Q: The target is ribosomal silencing factor RsfS from Spirochaeta thermophila: MEGTVKNELDVREIAEFLEDHKARDVVALDLRGISPIADFFVIATFQSEGHLRGLLGQLTTFCEEKALFPLSGTGRLSYSEWVLLDYGVLVIHLMSERLRGFYQLEKLWHEAPVIYGSSSKSS

The starting nanobody, numbered sequentially along its chain, is: QVQLVESGGGLVQAGGSLRLSCAASGFISDPNVTHWYRQAPGKEREWVAAIDDDGDRIHYADSVKGRFTISRDNAKNTVYLQMNSLKPEDTAVYYCNVIILRPGILPSEYWGQGTQVTVSA

Modelled complex:
Amino acid sequence: MEGTVKNELDVREIAEFLEDHKARDVVALDLRGISPIADFFVIATFQSEGHLRGLLGQLTTFCEEKALFPLSGTGRLSYSEWVLLDYGVLVIHLMSERLRGFYQLEKLWHEAPVIYGSSSKSS
Amino acid sequence: QVQLVESGGGLVQAGGSLRLSCAASGFISDPNVTHWYRQAPGKEREWVAAIDDDGDRIHYADSVKGRFTISRDNAKNTVYLQMNSLKPEDTAVYYCNVIILRPGILPSEYWGQGTQVTVSA
């Protein structure tokens, strides 16, 4: 009960952290009851390889302060144009603009409540 | 396990054409996206084109738009890159890449070994 509320608040704070650190198009989705993959997704667009590198360092420290530790190592796809941070109940997707537009992850779960940002983006 | 084999590379004069193939070892039933990348000596790897599993979503890098066409033949488990009006700047090793979205696990990524394309002036 309190854990569910805490997790959602933590997810909003993580999304705000990403936006404060210049990530674009930050979206948080509530997948509870919709997908077995995770309870929440946070999806954000990084602007360069250097931005991604700085963002990862700061984000992992921020998450550790919330007692969130990855279940496994960081996933890196397409030469790190898509980075996955799997915390179990939460998966954070950091994507380049190109991959963000191509995969459009938030459309796959368009039925999921948006708890931060906007999921609608016209191509 | 998915294995990808690129073929169709070679030496061609500027203005010529080549068709690259990326053959998968078997049918991929899960949602997936195939990308082509290229890397010239001393340069960073560059994304070229992408096609989704049913061929409905296709994107190109600006540097190849209008000259390259990506397509697929699912009966043969193969993605093609038709390269027309080739320029010396297109000289690179071309790699295919597949990302598979499987239920209940994180995405899986597979790479081919690459095929050399050389465009002479």

A: All structures and binding effects described here are computed, not measured.

Q: What does P107D/E109S do to the starting design?

A: It is predicted to diminish binding, and the mutant cannot be placed reliably on the target. In the binder's CDR3, P107 rests against target strand residues W82 and L84, while E109 touches L77 and hydrogen-bonds to the S78 backbone. Aspartate probably suits that greasy surface poorly, and serine may be too short to reach. The starting design remains the template, the best so far.

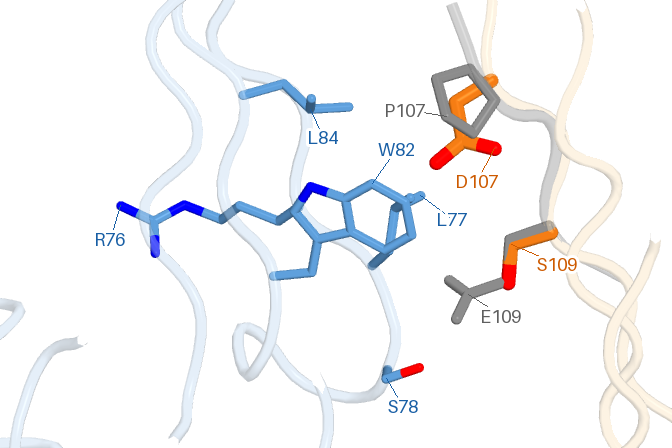
P107D/E109S is overlaid on the template's pose near target L77, S78, W82 and L84, with old side chains gray, new ones orange and target residues blue. The close-ups each come from a single predicted structure, whose polar contacts are dashed; the description keeps to bonds found in a majority of the models.

Q: What about H35N/R57A/E109L?

A: This mutant scores below the template, with no dependable binding mode. Binder H35 in CDR1 hydrogen-bonds to target R98 and Y103. R57 in CDR2 lies against target F102 and bonds to the backbone of G101 and F102. Changing both along with E109 puts several polar anchors at risk, so no single mutation can be blamed.

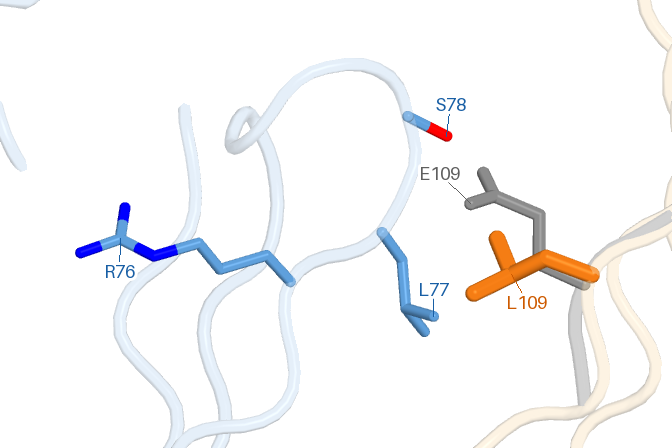
E109L is overlaid on the template's pose beside target R76, L77 and S78.

Q: How does V33A/A50K/D52R fare?

A: It is expected to be a weaker binder, and its placement is uncertain. Binder V33 in CDR1 contacts target F102 and Y103. In CDR2, A50 also meets F102, and D52 grazes it. Shrinking the valine while adding long, positive side chains plausibly spoils the pocket around that ring.

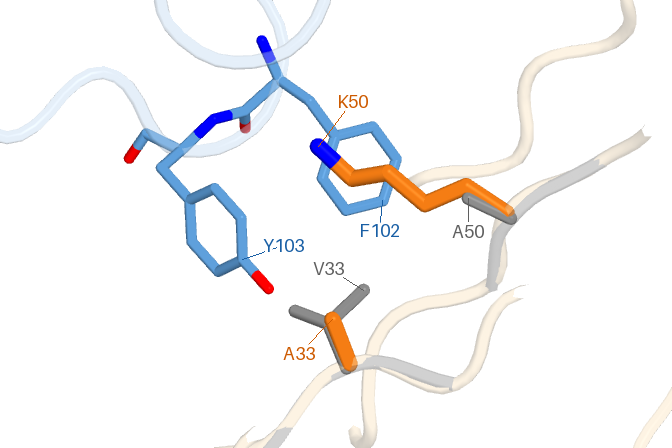
A50K and V33A are overlaid on the template's pose near target F102 and Y103.

Q: And G104R, in CDR3?

A: That is predicted to boost binding greatly. The glycine only brushes target I37, whereas the arginine lies against P36, and the backbone of binder P103 gains a hydrogen bond to target S35. The gain seems to come from seating CDR3 against this target loop. This mutant becomes the template.

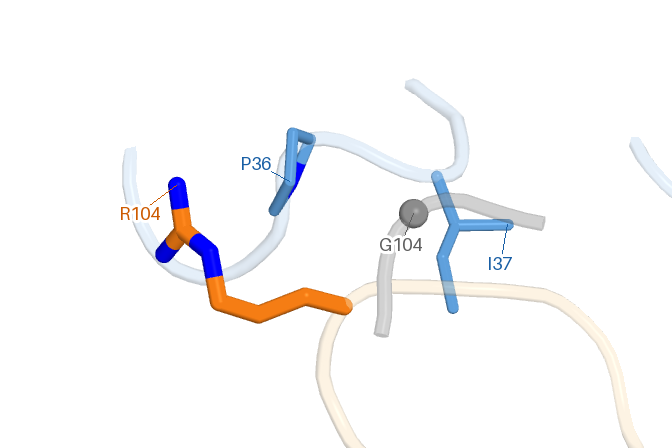
G104R is shown with target P36 and I37.

Q: What happens with V33I/I99Y/P107F?

A: The mutant ranks far lower, and no convincing complex emerges. In the template, binder I99 in CDR3 fits among target L77, W82 and Y103, P107 touches W82, and V33 meets F102 and Y103. All three replacements are larger, so crowding is a reasonable guess.

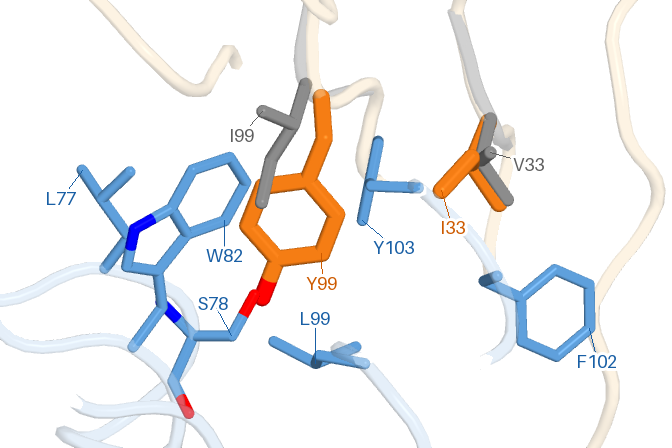
I99Y and V33I are overlaid on the template's pose among target L77, W82, F102 and Y103.

Q: And V33L/L101M/P107W?

A: It is predicted to bind much more weakly, without a trustworthy pose. Binder L101 in CDR3 normally contacts target W82, Y103 and L105. Tryptophan at 107 may be too bulky beside W82, and it gives up proline's rigidity, but its effect cannot be separated from the other two.

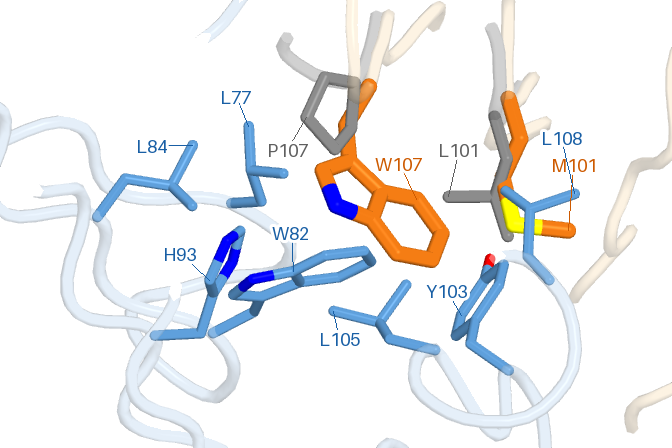
P107W and L101M are overlaid on the template's pose near target W82, L84, Y103 and L105.

Q: What does R57I/L106E/E109K do?

A: It scores far below the template, and its position on the target is unresolved. Isoleucine cannot make R57's side-chain hydrogen bonds. Glutamate puts a charge where binder L106, in CDR3, meets hydrophobic target I37 and V91. Lysine cannot accept hydrogen bonds from target S78 as E109 can. Any of these could contribute.

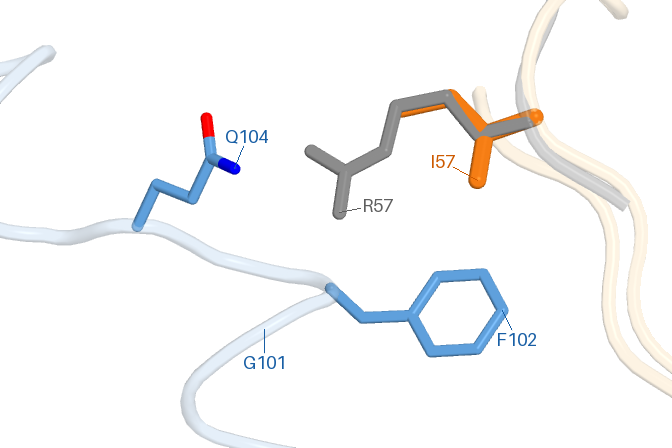
R57I is overlaid on the template's pose beside target G101, F102 and Q104.

Q: How about R57Y/I99L/I105L?

A: A much weaker binder is expected, again with no reliable placement. Tyrosine probably cannot reproduce arginine's bonds to the target's G101 and F102 backbone. Leucine at 99 changes the shape presented to target L77, W82 and Y103, while binder I105 in CDR3 has only a glancing contact with target I37 to lose.

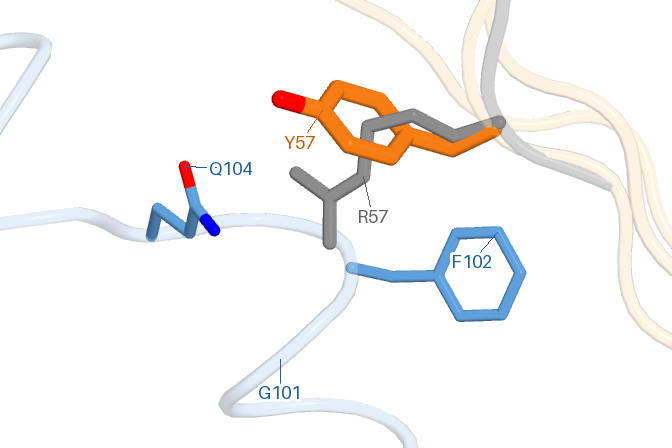
R57Y is overlaid on the template's pose near target G101, F102 and Q104.

Q: What comes of V33I/L106Y?

A: It ranks lower than the template. Binder I33 still meets target F102 and Y103, and Y106 keeps the leucine's contacts with I37 and V91 while adding L84 and D86. The broader contact does not explain the decline.

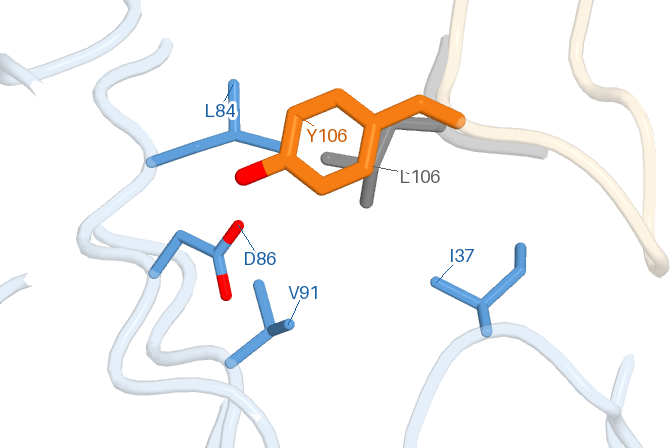
L106Y is shown with target I37, L84, D86 and V91.

Q: And V33I alone?

A: It is predicted to diminish binding sharply, leaving the pose in doubt. Isoleucine keeps valine's branch next to the backbone and adds a carbon, which may fit awkwardly against target F102 and Y103. Since it keeps those contacts when paired with L106Y, an outright clash seems unlikely.

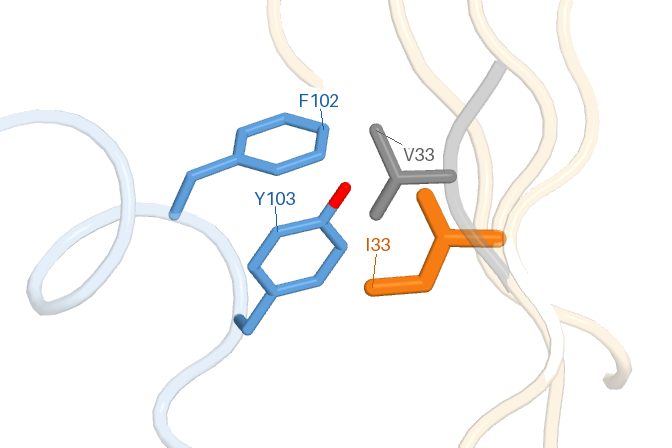
V33I is shown beside target F102 and Y103.

Q: What about I105L/L106Y?

A: This pair is predicted to bind more weakly. Binder L105 skims target I37 just as isoleucine does. Y106 retains I37 and V91 and adds a hydrogen bond to target D86, but the bond from binder P103 to target S35 disappears. A shift in CDR3 may cost more than the tyrosine gains.

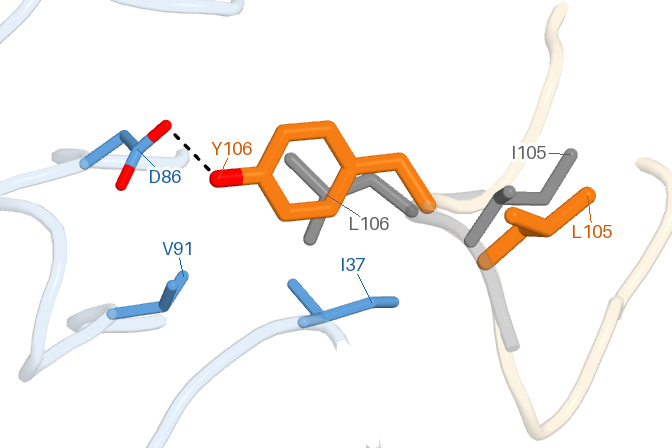
L106Y and I105L are shown near target I37, D86 and V91.

Q: How does V33L/P103G compare?

A: It scores above the template and replaces it. Binder L33 keeps the contacts with target F102 and Y103. G103 gives up proline's backbone bond to target S35 and only grazes I37 and W109. Binder R104 moves from target P36 to L108, with hydrogen bonds involving L108 and W109, while binder L101 loses target Y103. Glycine's flexibility may allow this rearrangement, though neither mutation is tested alone.

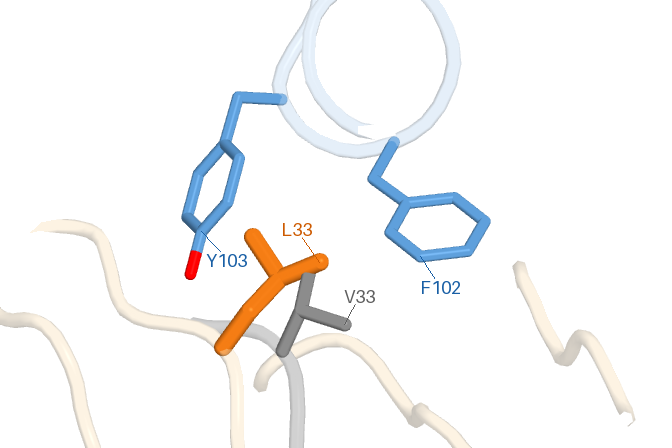
V33L is shown with target F102 and Y103.

Q: What is the effect of L106K?

A: The mutant ranks far lower and has no well-defined pose. Binder L106 now sits against target I37, L84 and V91. Lysine would bring a charge into that hydrophobic patch, probably at a cost that nearby target D86 cannot offset.

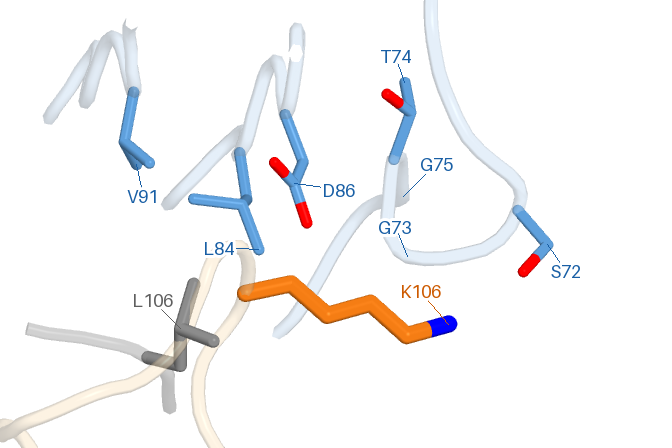
L106K is overlaid on the template's pose near target L84, D86 and V91.

Q: And R104Y/L106Y?

A: It is expected to be a far weaker binder. Binder Y104 still touches target L108 and W109, but loses the arginine's hydrogen bonds there and its salt bridge to target E111. Y106 keeps I37 and V91 but not L84, and binder H35 loses its bond to target Y103. These polar losses, with nothing to replace them, may explain the drop.

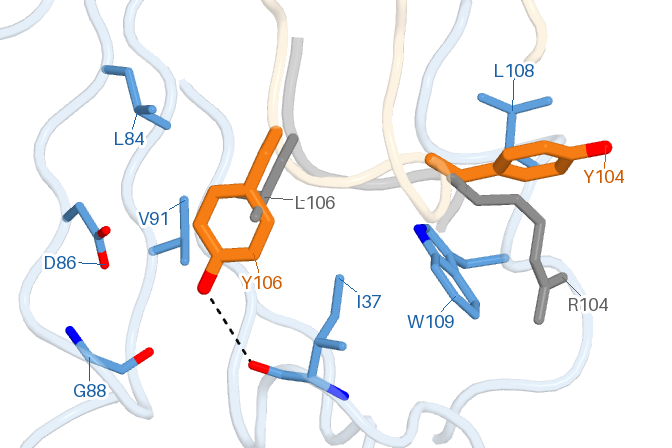
L106Y and R104Y are shown near target I37, V91, L108 and W109.

Q: What does L101I/R104G/L106Y do?

A: It is predicted to bind more tightly, and becomes the template. Binder I101 keeps target W82 and L105 and regains Y103. G104 gives up the salt bridge and L108 contacts but preserves the backbone bond to target W109. Y106 loses L84, keeps I37 and V91, and hydrogen-bonds to the I37 backbone. Binder H35 switches its bond from target Y103 to R98, and binder D52 now touches Y103.

Y106 appears in three earlier losing mutants, so its value seems to depend on its neighbours. Glycines at 103 and 104 may let it settle, but no single mutation can take the credit.

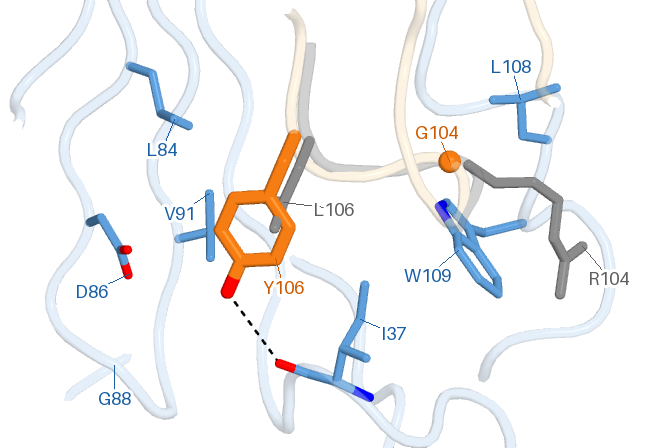
L106Y and R104G are shown near target I37, V91, L108 and W109.

Q: What about P31I/I51L/I101F?

A: It scores far below the template. Binder P31 in CDR1 touches target L108 and I51 in CDR2 grazes F102, but neither replacement keeps a lasting contact. F101 holds W82 and L105 but loses Y103, and the H35 and D52 contacts just gained vanish. New contacts from binder I105 to target F41 and Y106 to D86 suggest that the binder has shifted, perhaps to accommodate the ring.

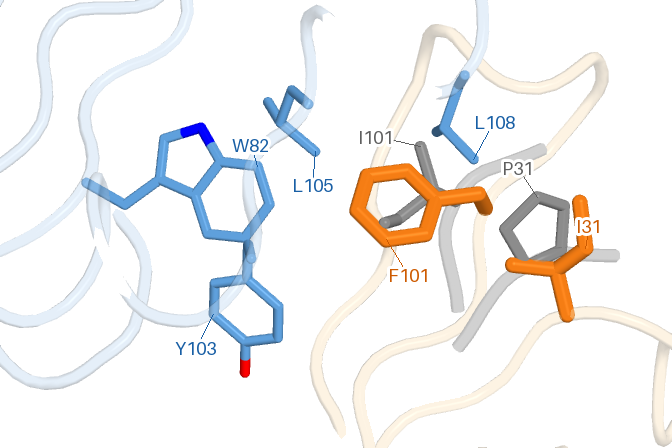
I101F and P31I are shown near target W82, Y103, L105 and L108.

Q: How does E109L fare by itself?

A: It is predicted to diminish binding greatly, with no credible pose. Binder E109 lies along target L77 and hydrogen-bonds to both the side chain and backbone of S78. Leucine could supply the hydrophobic contact but neither bond, suggesting that the carboxylate matters. That fits the losing mutants with serine, leucine or lysine here.

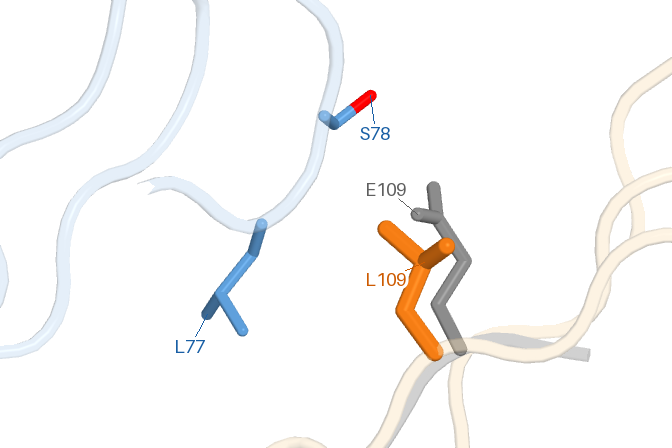
E109L is shown beside target L77 and S78.

Q: And G103T?

A: It ranks far lower, and its placement is unreliable. Binder G103 makes only faint contact with target I37 and W109, so lost contacts hardly explain this. Threonine may crowd the loop or restrict a backbone shape that glycine allows.

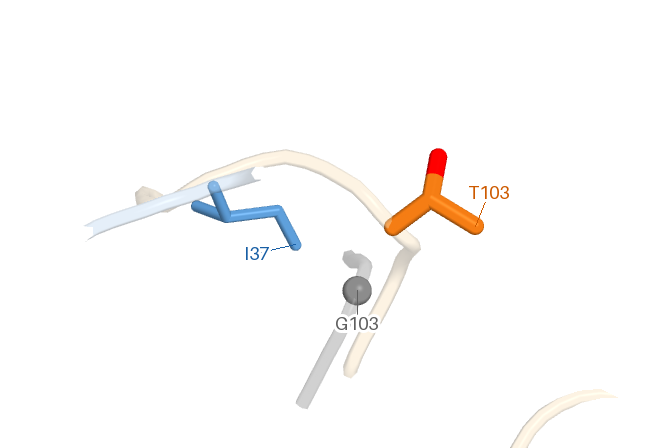
G103T is shown near target I37.

Q: Which design is best overall?

A: The template from L101I/R104G/L106Y, which is predicted to bind far more tightly than the start, with a confidently modelled interface. It carries V33L/L101I/P103G/L106Y, and position 104 is back to glycine.

Its sequence is: QVQLVESGGGLVQAGGSLRLSCAASGFISDPNLTHWYRQAPGKEREWVAAIDDDGDRIHYADSVKGRFTISRDNAKNTVYLQMNSLKPEDTAVYYCNVIIIRGGIYPSEYWGQGTQVTVSA

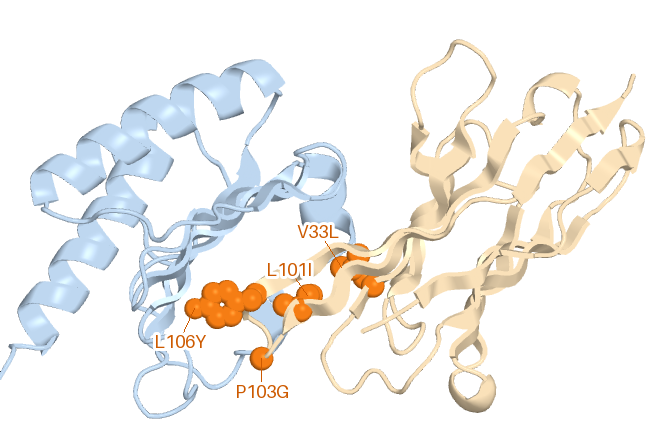
The whole final complex shows the target in pale blue and the binder in pale orange, with side chains that differ from the start as orange spheres.

Q: What does this target want from a binder?

A: The predictions favor moderately sized hydrophobic side chains over the target's L77, W82, L84, F102, Y103 and L105, supplied by binder L33, I99, I101 and P107. Mutants with aromatics at 99, 101 or 107 all lose ground, though always alongside other mutations, and isoleucine at 33 is disfavored.

They also favor keeping the polar anchors: binder E109 to target S78, which has the clearest support, R57 to the G101 and F102 backbone, and H35 to R98. Binder framework residues Y37, R45 and W111 meet target Y79, and W47 meets R98, but none is varied.

Around target I37, V91 and W109, the favored CDR3 has glycines at 103 and 104, isoleucine at 105, and an uncharged, largely hydrophobic residue at 106, with tyrosine succeeding only alongside I101 and both glycines. The predictions argue against a charge at 106, threonine at 103 and losing the carboxylate at 109.